# Mutating a minibinder against Corynebacterium PncC

The target was the nicotinamide-nucleotide amidohydrolase PncC from Corynebacterium.

Target sequence: MPNSVPEDLAAKETAAAISALALEHGFTVATAESLTGGQIATTLAAAEDSSEWFAGSVVSYQTRIKYDVLGVPEGQPVITESAVSTMAEGVAKLMSADATLAVSGCGGPGEQEGQPPGTTWIAARVRGTIRTELHHFPGGPEEILAQTRQRSLELLQALMQATASPDHTTPTAKERP

Starting binder sequence: SDEEIKELAKKFDEPAKELKEKYGIVFSVKFFKQLIKEGKISIDEPDPEAFLEMIEELIKSLR

A model of the two together, with the target as the first chain:
């Protein structure tokens, strides 16, 4: 697999950038993961100085965890913008973190909630600003998870950078095909 | 120090295991540092049962 080393290197580089931002601006980071099963948390925890900024994670692969721990309203679908936004908010409150990301999607091989494998919602929440993305990642389960890991880290880094800038503005939600 | 916080965290291994199994929750050293700063846990008098109760009450409040 020619891309496995580059994917890990890219994730490590993005996590290092998150570490630098967290140290410089005093962010506390936490994650709420479903389909990625803790891979994002593992990447962040392995970054330099993570004991100074990484508070922890909730691995909510089971739908019940999203309801019971992260505050998604019981009975609601979990592969949605509303669910992933709520997950990012819930983990922020649980961990006293001001920079969080959440992912919820279908890793395959079968469908979930009528969504094909690769359908993935990502949310980043930084100091009250939330950004969301909808992706349809190609490939098998391993490729879907790797793309989810990388894009979620990039979104969090981007929002942390934007929030640290002087011209930060009112939060808006975004949807991507 | 990080080493003192890591040794303290080991005293919470049983409630941490329960929180992970029941709720999928994993706290890192940073979280324990924050609780000590806030006065919610003590290095000198760790109370793992009280910690578990505090986290479960926090979970209930988030619903």
């Amino acid at each position: 697999m020619p891309n496995s080393v580059p994917e890990d290197l890219a994730a490590k580089e993005t996590a290092a950038a998150i570490s630098a931002l967290a140290l410089e601006h005093g962010f506390t980071v936490a994650t709420a993961e479903s389909l990625t099963g803790g891979q994002i948390a593992t990447t962040l925890a392995a970054a330099e100085d993570s004991s100074e900024w990484f508070a922890g994670s909730v691995v909510s692969y089971q739908t019940r965890i999203k309801y019971d721990v992260l505050g998604v309203p019981e009975g609601q679908p979990v592969i949605t913008e509303s669910a992933v936004s709520t997950m990012a908010e819930g983990v922020a409150k649980l961990m006293s973190a001001d920079a969080t990301l959440a992912v919820s999607g279908c890793g395959g091989p079968g469908e979930q909630e009528g969504q094909p494998p690769g359908t993935t919602w990502i949310a980043a929440r930084v100091r009250g600003t939330i950004r969301t993305e909808l992706h349809h990642f190609p490939g098998g389960p391993e490729e879907i998870l790797a793309q989810t890991r990388q894009r979620s880290l990039e979104l969090l880094q981007a929002l942390m950078q934007a929030t640290a800038s002087p011209d930060h503005t009112t939060p808006t939600a975004k949807e991507r095909p | 120090s990080d080493e003192e916080i890591k040794e303290l965290a080991k005293k919470f291994d049983e409630p941490a295991k329960e929180l992970k199994e029941k709720y999928g929750i994993v706290f890192s050293v940073k979280f324990f540092k924050q609780l000590i700063k806030e006065g919610k846990i003590s290095i000198d008098e760790p109370d793992p049962e009280a910690f578990l109760e505090m986290i479960e009450e926090l979970i209930k409040s988030l619903r």

However plausible, all structures and binding effects here are computed predictions, not measurements.

## Trial 1

Introduced into the starting design, the first parent, F27→L/P46→V produced no net change in predicted binding. Leucine packed against target M95 as F27 had, suggesting that this contact on the binder's strand did not require an aromatic ring. Loop position 46 made no lasting contact with either side chain. The parent was kept.

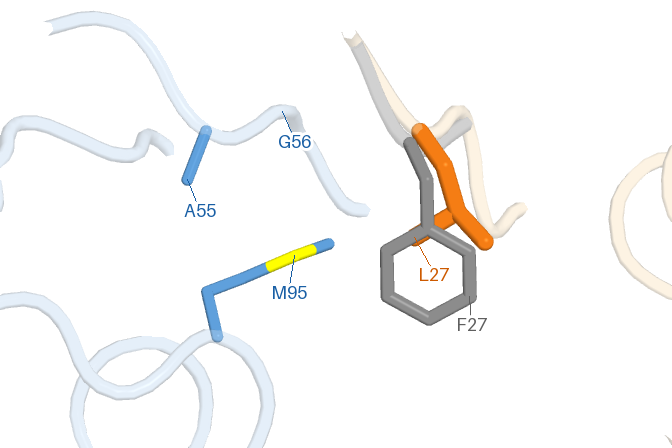
F27→L beside target A55, G56 and M95, with the old side chain gray, the new one orange and target residues blue. Dashes in these pictures mark polar contacts in a single prediction; the text follows the consensus of the predictions, so the two can differ.

## Trial 2

Next, F31→L/L58→Q/I59→L/L62→I was examined, and predicted binding was diminished. L31 still met target A55 and M95, and L59 still met target V69. However, Q58 and I62 only grazed the target, where both leucines had packed against its L94. Poorer coverage of that hydrophobic side chain may have contributed.

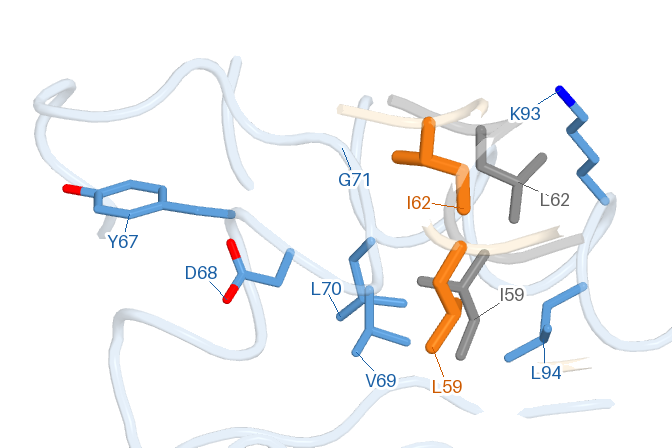
L62→I and I59→L near target V69, L70, G71, K93 and L94.

## Trial 3

As a variant of the parent, D2→Q/V26→Q/S28→V/I59→V was predicted to be a far weaker binder. No reliable complex emerged, so the new contacts were unknown. In the parent, V26 and S28 hydrogen-bonded backbone to backbone with target S57 and A55, and I59 rested on target V69. Disturbing these could have outweighed any benefit of removing D2's negative charge near target E52.

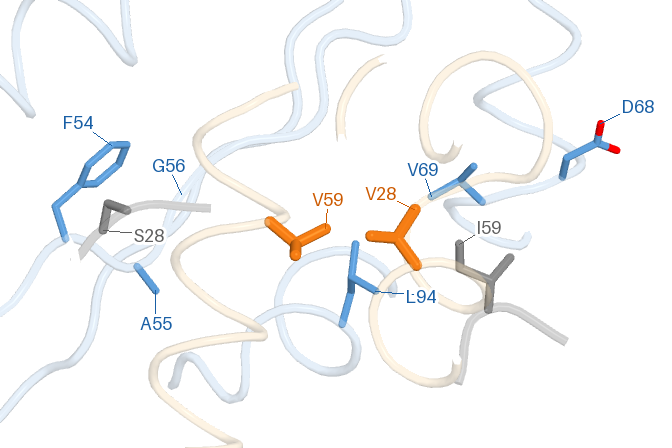
S28→V and I59→V laid onto the parent's pose, near target F54, A55 and V69.

## Trial 4

With I25→L/K30→V/L62→Y/R63→Q, binding was expected to be much poorer. K30, in the binder's second helix, had lain against target T28 and E52 through A55, hydrogen-bonding to the E52 backbone. The short, nonpolar valine lost that bond and the T28 contact. L25 exchanged target V69 for V58, Y62 kept target K93 but lost L94, and Q63 lost the bond to target D68's backbone. The blame could not be apportioned.

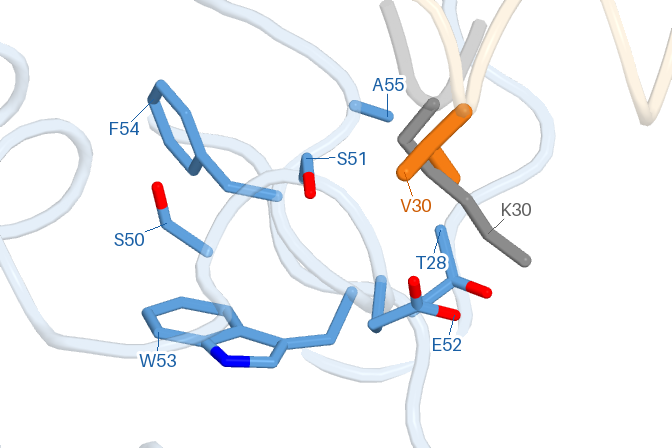
K30→V against target T28 and S51 through A55.

## Trial 5

Compared with the parent, G24→L/L58→N came out far worse in predicted binding. L24 kept glycine's backbone bond to target V59 and added packing there, but N58, I25 and L62 all lost their hold on target L94. Glycine permits backbone angles that other residues resist, so replacing it just before the binder's strand may also have introduced strain.

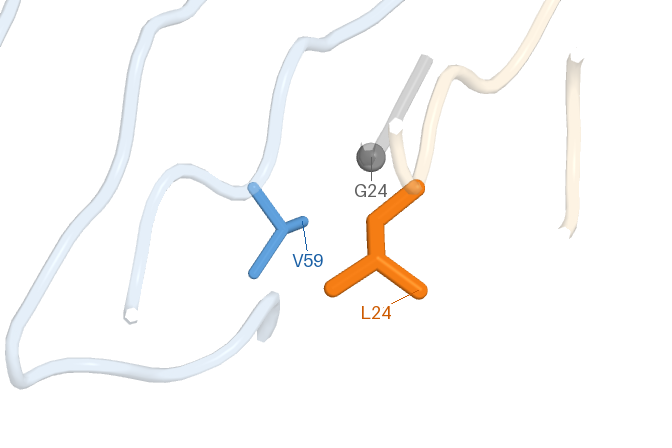
G24→L beside target V59.

## Trial 6

Introduced into the parent, G24→S/I25→Y produced a large predicted loss in binding, and the binder could not be placed with confidence. G24 had bonded to target V59, while I25 had packed against target V69 and L94. Tyrosine may have been too bulky for that space, or the loop may have needed glycine.

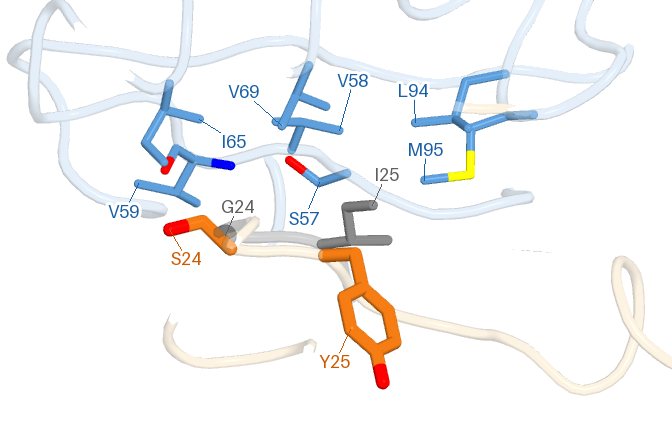
I25→Y and G24→S near target S57, V59, V69 and L94.

## Trial 7

Here Q34→I/L62→N was examined, and predicted binding was enhanced. Near the end of the binder's third helix, N62 traded leucine's packing on target K93 and L94 for hydrogen bonds to the backbone of target V69 and G90. A small amide plausibly suited these backbone groups, which leucine's side chain could not bond with. I34 brushed target T28, M95 and S96, where glutamine had made no steady contact. Neither mutation was tested alone, and both were carried forward in the new parent.

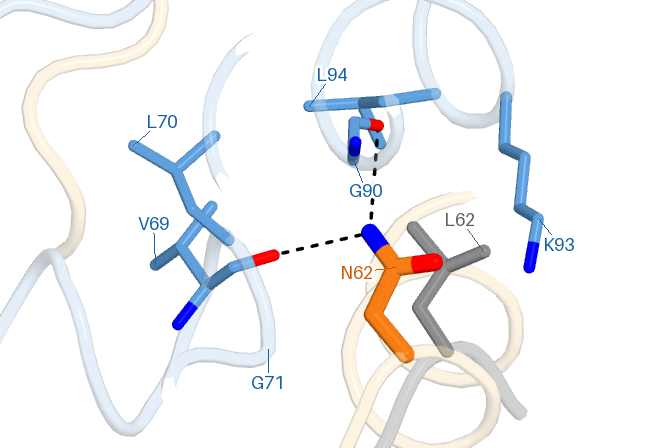
L62→N among target V69, L70, G71, G90, K93 and L94.

## Trial 8

As a variant of the new parent, V29→E/D47→T was a weaker predicted binder. Position 29 only grazed target S51 before and after, and loop position 47 stayed clear of the target. The contacts did not explain the loss.

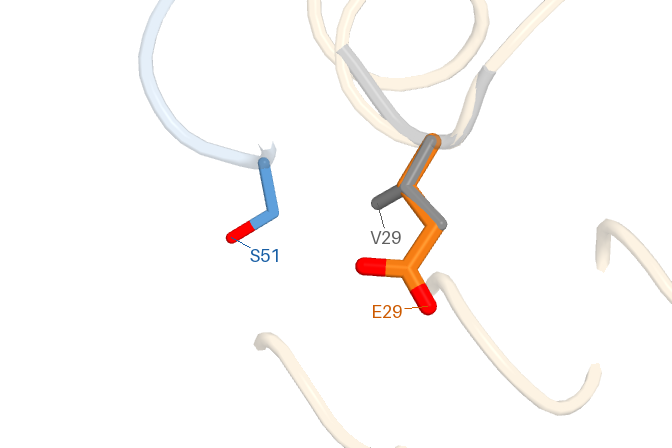
V29→E beside target S51.

## Trial 9

With K30→R/R63→Y, binding was expected to be much poorer. R30 hydrogen-bonded to target T28 but lost lysine's bond to the target E52 backbone. At the binder's C-terminus, Y63 went beyond arginine's packing on target D68, bonding to the backbone of target Y67, D68 and V69. Meanwhile, binder K33 and N62 lost their bonds to target S51 and G90, respectively. The new contacts may have come at the expense of better ones.

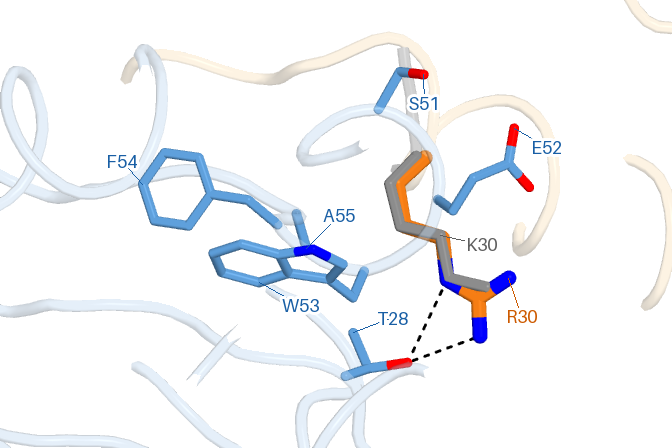
K30→R against target T28 and S51 through A55.

## Trial 10

Against the parent, K33→N/I34→V came out equivalent in predicted binding. N33 gave up a salt bridge with target E52 and a bond to the target S51 backbone, while V34 retained only a glancing contact with target S96. Salt bridges at a protein's surface often contribute little because water competes for both charges, which may have applied here. The parent stayed.

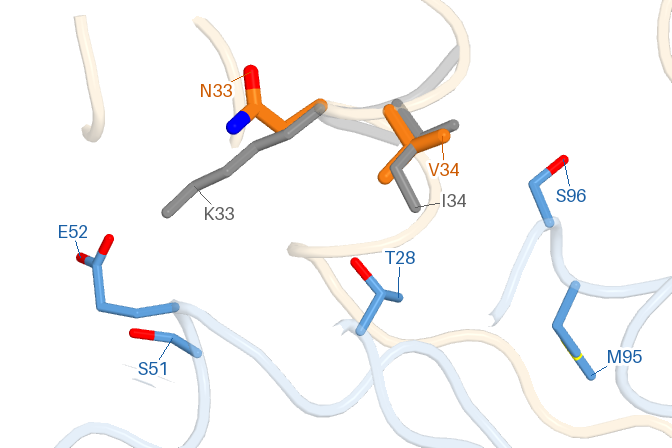
I34→V and K33→N near target T28, S51, E52, M95 and S96.

## Trial 11

Introduced into the parent, E4→K/F12→L/I36→A/E45→N produced a predicted gain in binding. None of these positions made steady contact with the target, before or after. Binder S28 gained packing on target A55 but lost its side-chain bonds to the target F54 and A55 backbone, and binder R63 stopped packing on target D68. These shifts did not explain the gain, which might have arisen from the binder's own fold or charge. All four mutations passed into the new parent.

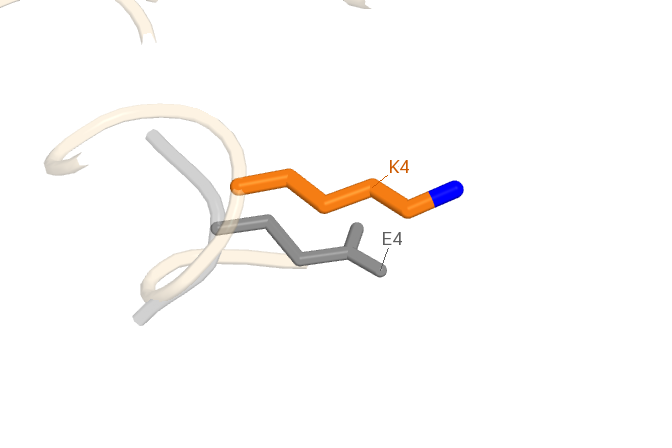
E4→K, with no target residue close enough to be drawn.

## Trial 12

Next, S28→G/I34→N was examined, and predicted binding was essentially unaffected. G28 lost serine's packing on target F54 and A55 but preserved the backbone bond with A55, and binder K30 gained a backbone bond with F54. N34 only skimmed target T28 and S96, where isoleucine had packed on S96. Backbone pairing therefore seemed more important than the side chain at 28. The parent was retained.

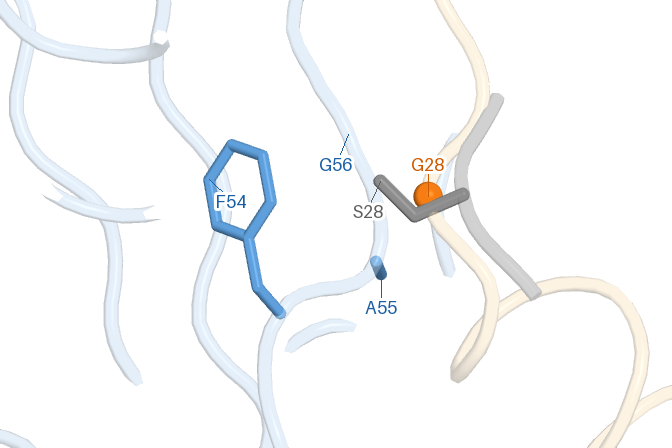
S28→G beside target F54, A55 and G56.

## Trial 13

As a variant of the parent, F27→L/K30→R/I55→D/L58→I was a weaker predicted binder. L27 still packed on target M95, and I58 reached target K93 as well as L94. R30 bonded to target T28 and this time kept the E52 backbone bond, so losing that bond could not be a general explanation for the arginine variants. D55 lost a light touch on target L94 and put a charge in place of a hydrophobic residue in the third helix, possibly unsettling the binder's core.

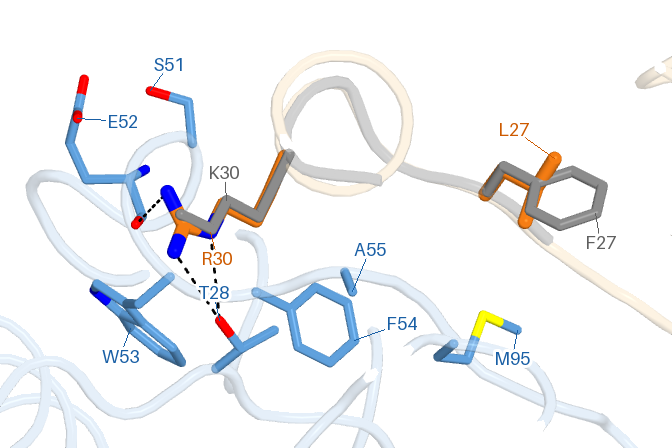
K30→R and F27→L near target T28, E52 through A55, and M95.

## Trial 14

With V26→I/E38→Q, binding was expected to be comparable to the parent's. I26 preserved the backbone bond with target S57, consistent with isoleucine and valine both being beta-branched residues that suit strands. Position 38 remained only lightly in touch with target S96. Neither mutation was adopted.

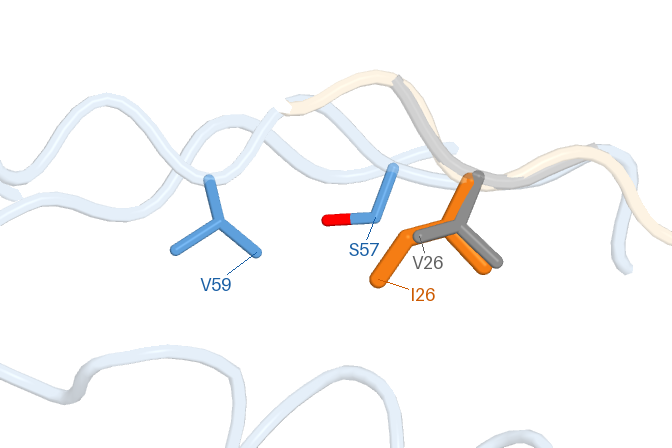
V26→I beside target S57 and V59.

## Trial 15

Compared with the parent, A50→K/I55→V/E57→N/L58→V came out level in predicted binding and was not kept. All four lay in the binder's third helix, with 50 and 57 clear of the target. V55 still grazed target L94, and V58 packed on both K93 and L94. Smaller hydrophobic residues apparently sufficed here, whereas the variants with polar residues at 55 or 58 had fared worse.

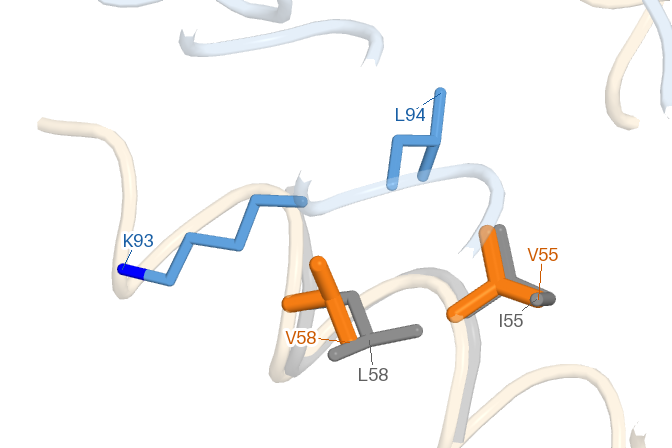
L58→V and I55→V near target K93 and L94.

## Trial 16

Introduced into the parent, V26→T/F31→L/I59→L/R63→S produced a predicted loss in binding. T26 maintained the backbone bond with target S57, and the two leucines kept their predecessors' partners, target A55 and M95 for L31 and V69 for L59. S63 lost arginine's bond to the target D68 backbone. F31→L and I59→L had also appeared together in trial 2, hinting that the same neighbors did not guarantee the same fit.

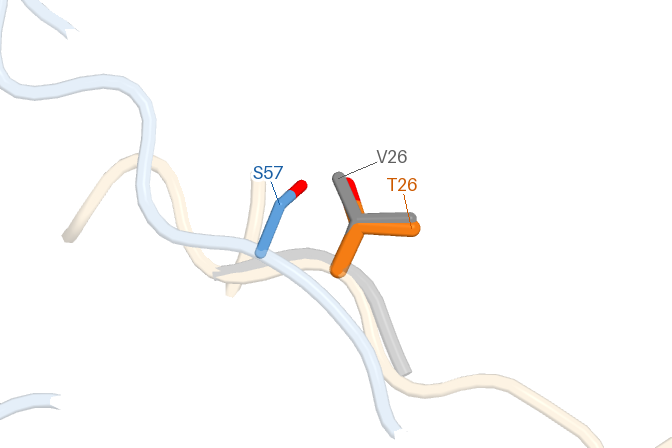
V26→T beside target S57.

## Trial 17

Here Y23→R/F31→W/I59→F/R63→N was examined, and predicted binding was greatly diminished. R23 kept tyrosine's contact with target V69 and added a salt bridge with target D68, while W31 and F59 both extended their packing to target L94. Yet binder F27 lost target M95, binder I34 lost target S96, and N63 no longer bonded to D68. The larger rings may have crowded the hydrophobic interface, although neither was tested alone.

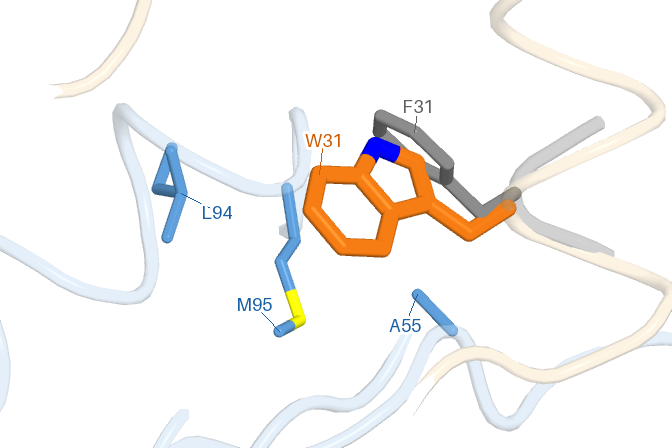
F31→W against target A55, L94 and M95.

## The final design

The best design was the parent from trial 11, carrying E4→K/F12→L/Q34→I/I36→A/E45→N/L62→N. It was predicted to bind far better than the starting design, with a confidently modelled interface.

Final binder sequence: SDEKIKELAKKLDEPAKELKEKYGIVFSVKFFKILAKEGKISIDNPDPEAFLEMIEELIKSNR

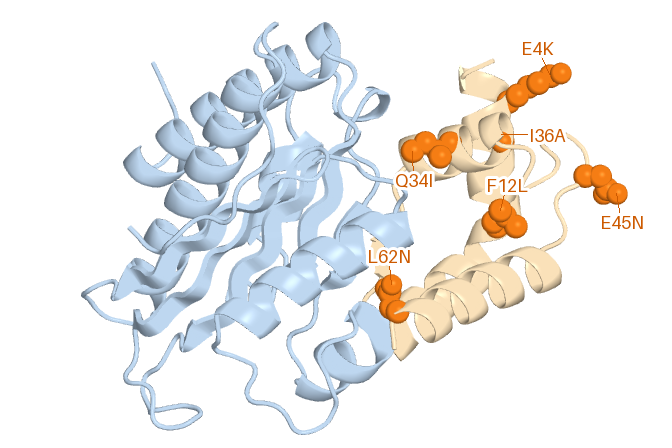
The whole final complex, with the target pale blue, the binder pale orange and side chains that differ from the start as orange spheres.

## What the target wants from a binder

The predictions favored a binder that paired its backbone with the target's strand, joining binder G24, V26 and S28 to target V59, S57 and A55. Glycine was preferred at 24, valine or isoleucine suited 26, and serine or glycine suited 28.

Alongside this pairing, the predictions favored hydrophobic cover for target V69, L94 and M95. Binder Y23, I25, F31 and I59 were best left unchanged, while 27 accepted phenylalanine or leucine and 55 and 58 tolerated valine. At the edges, the favored residues were lysine at 30 against target E52 through A55, asparagine at 62 bonding to the target V69 and G90 backbone, and arginine at 63 by target D68. Binder positions 33 and 34 were more permissive.

The changes to avoid, on these predictions, were replacing G24, K30 or R63, placing larger aromatics at 25, 31 or 59, and putting polar residues at 26, 55 or 58. Because mutations always came in groups, these preferences remained inferences, and extra contacts alone were no guarantee of better predicted binding.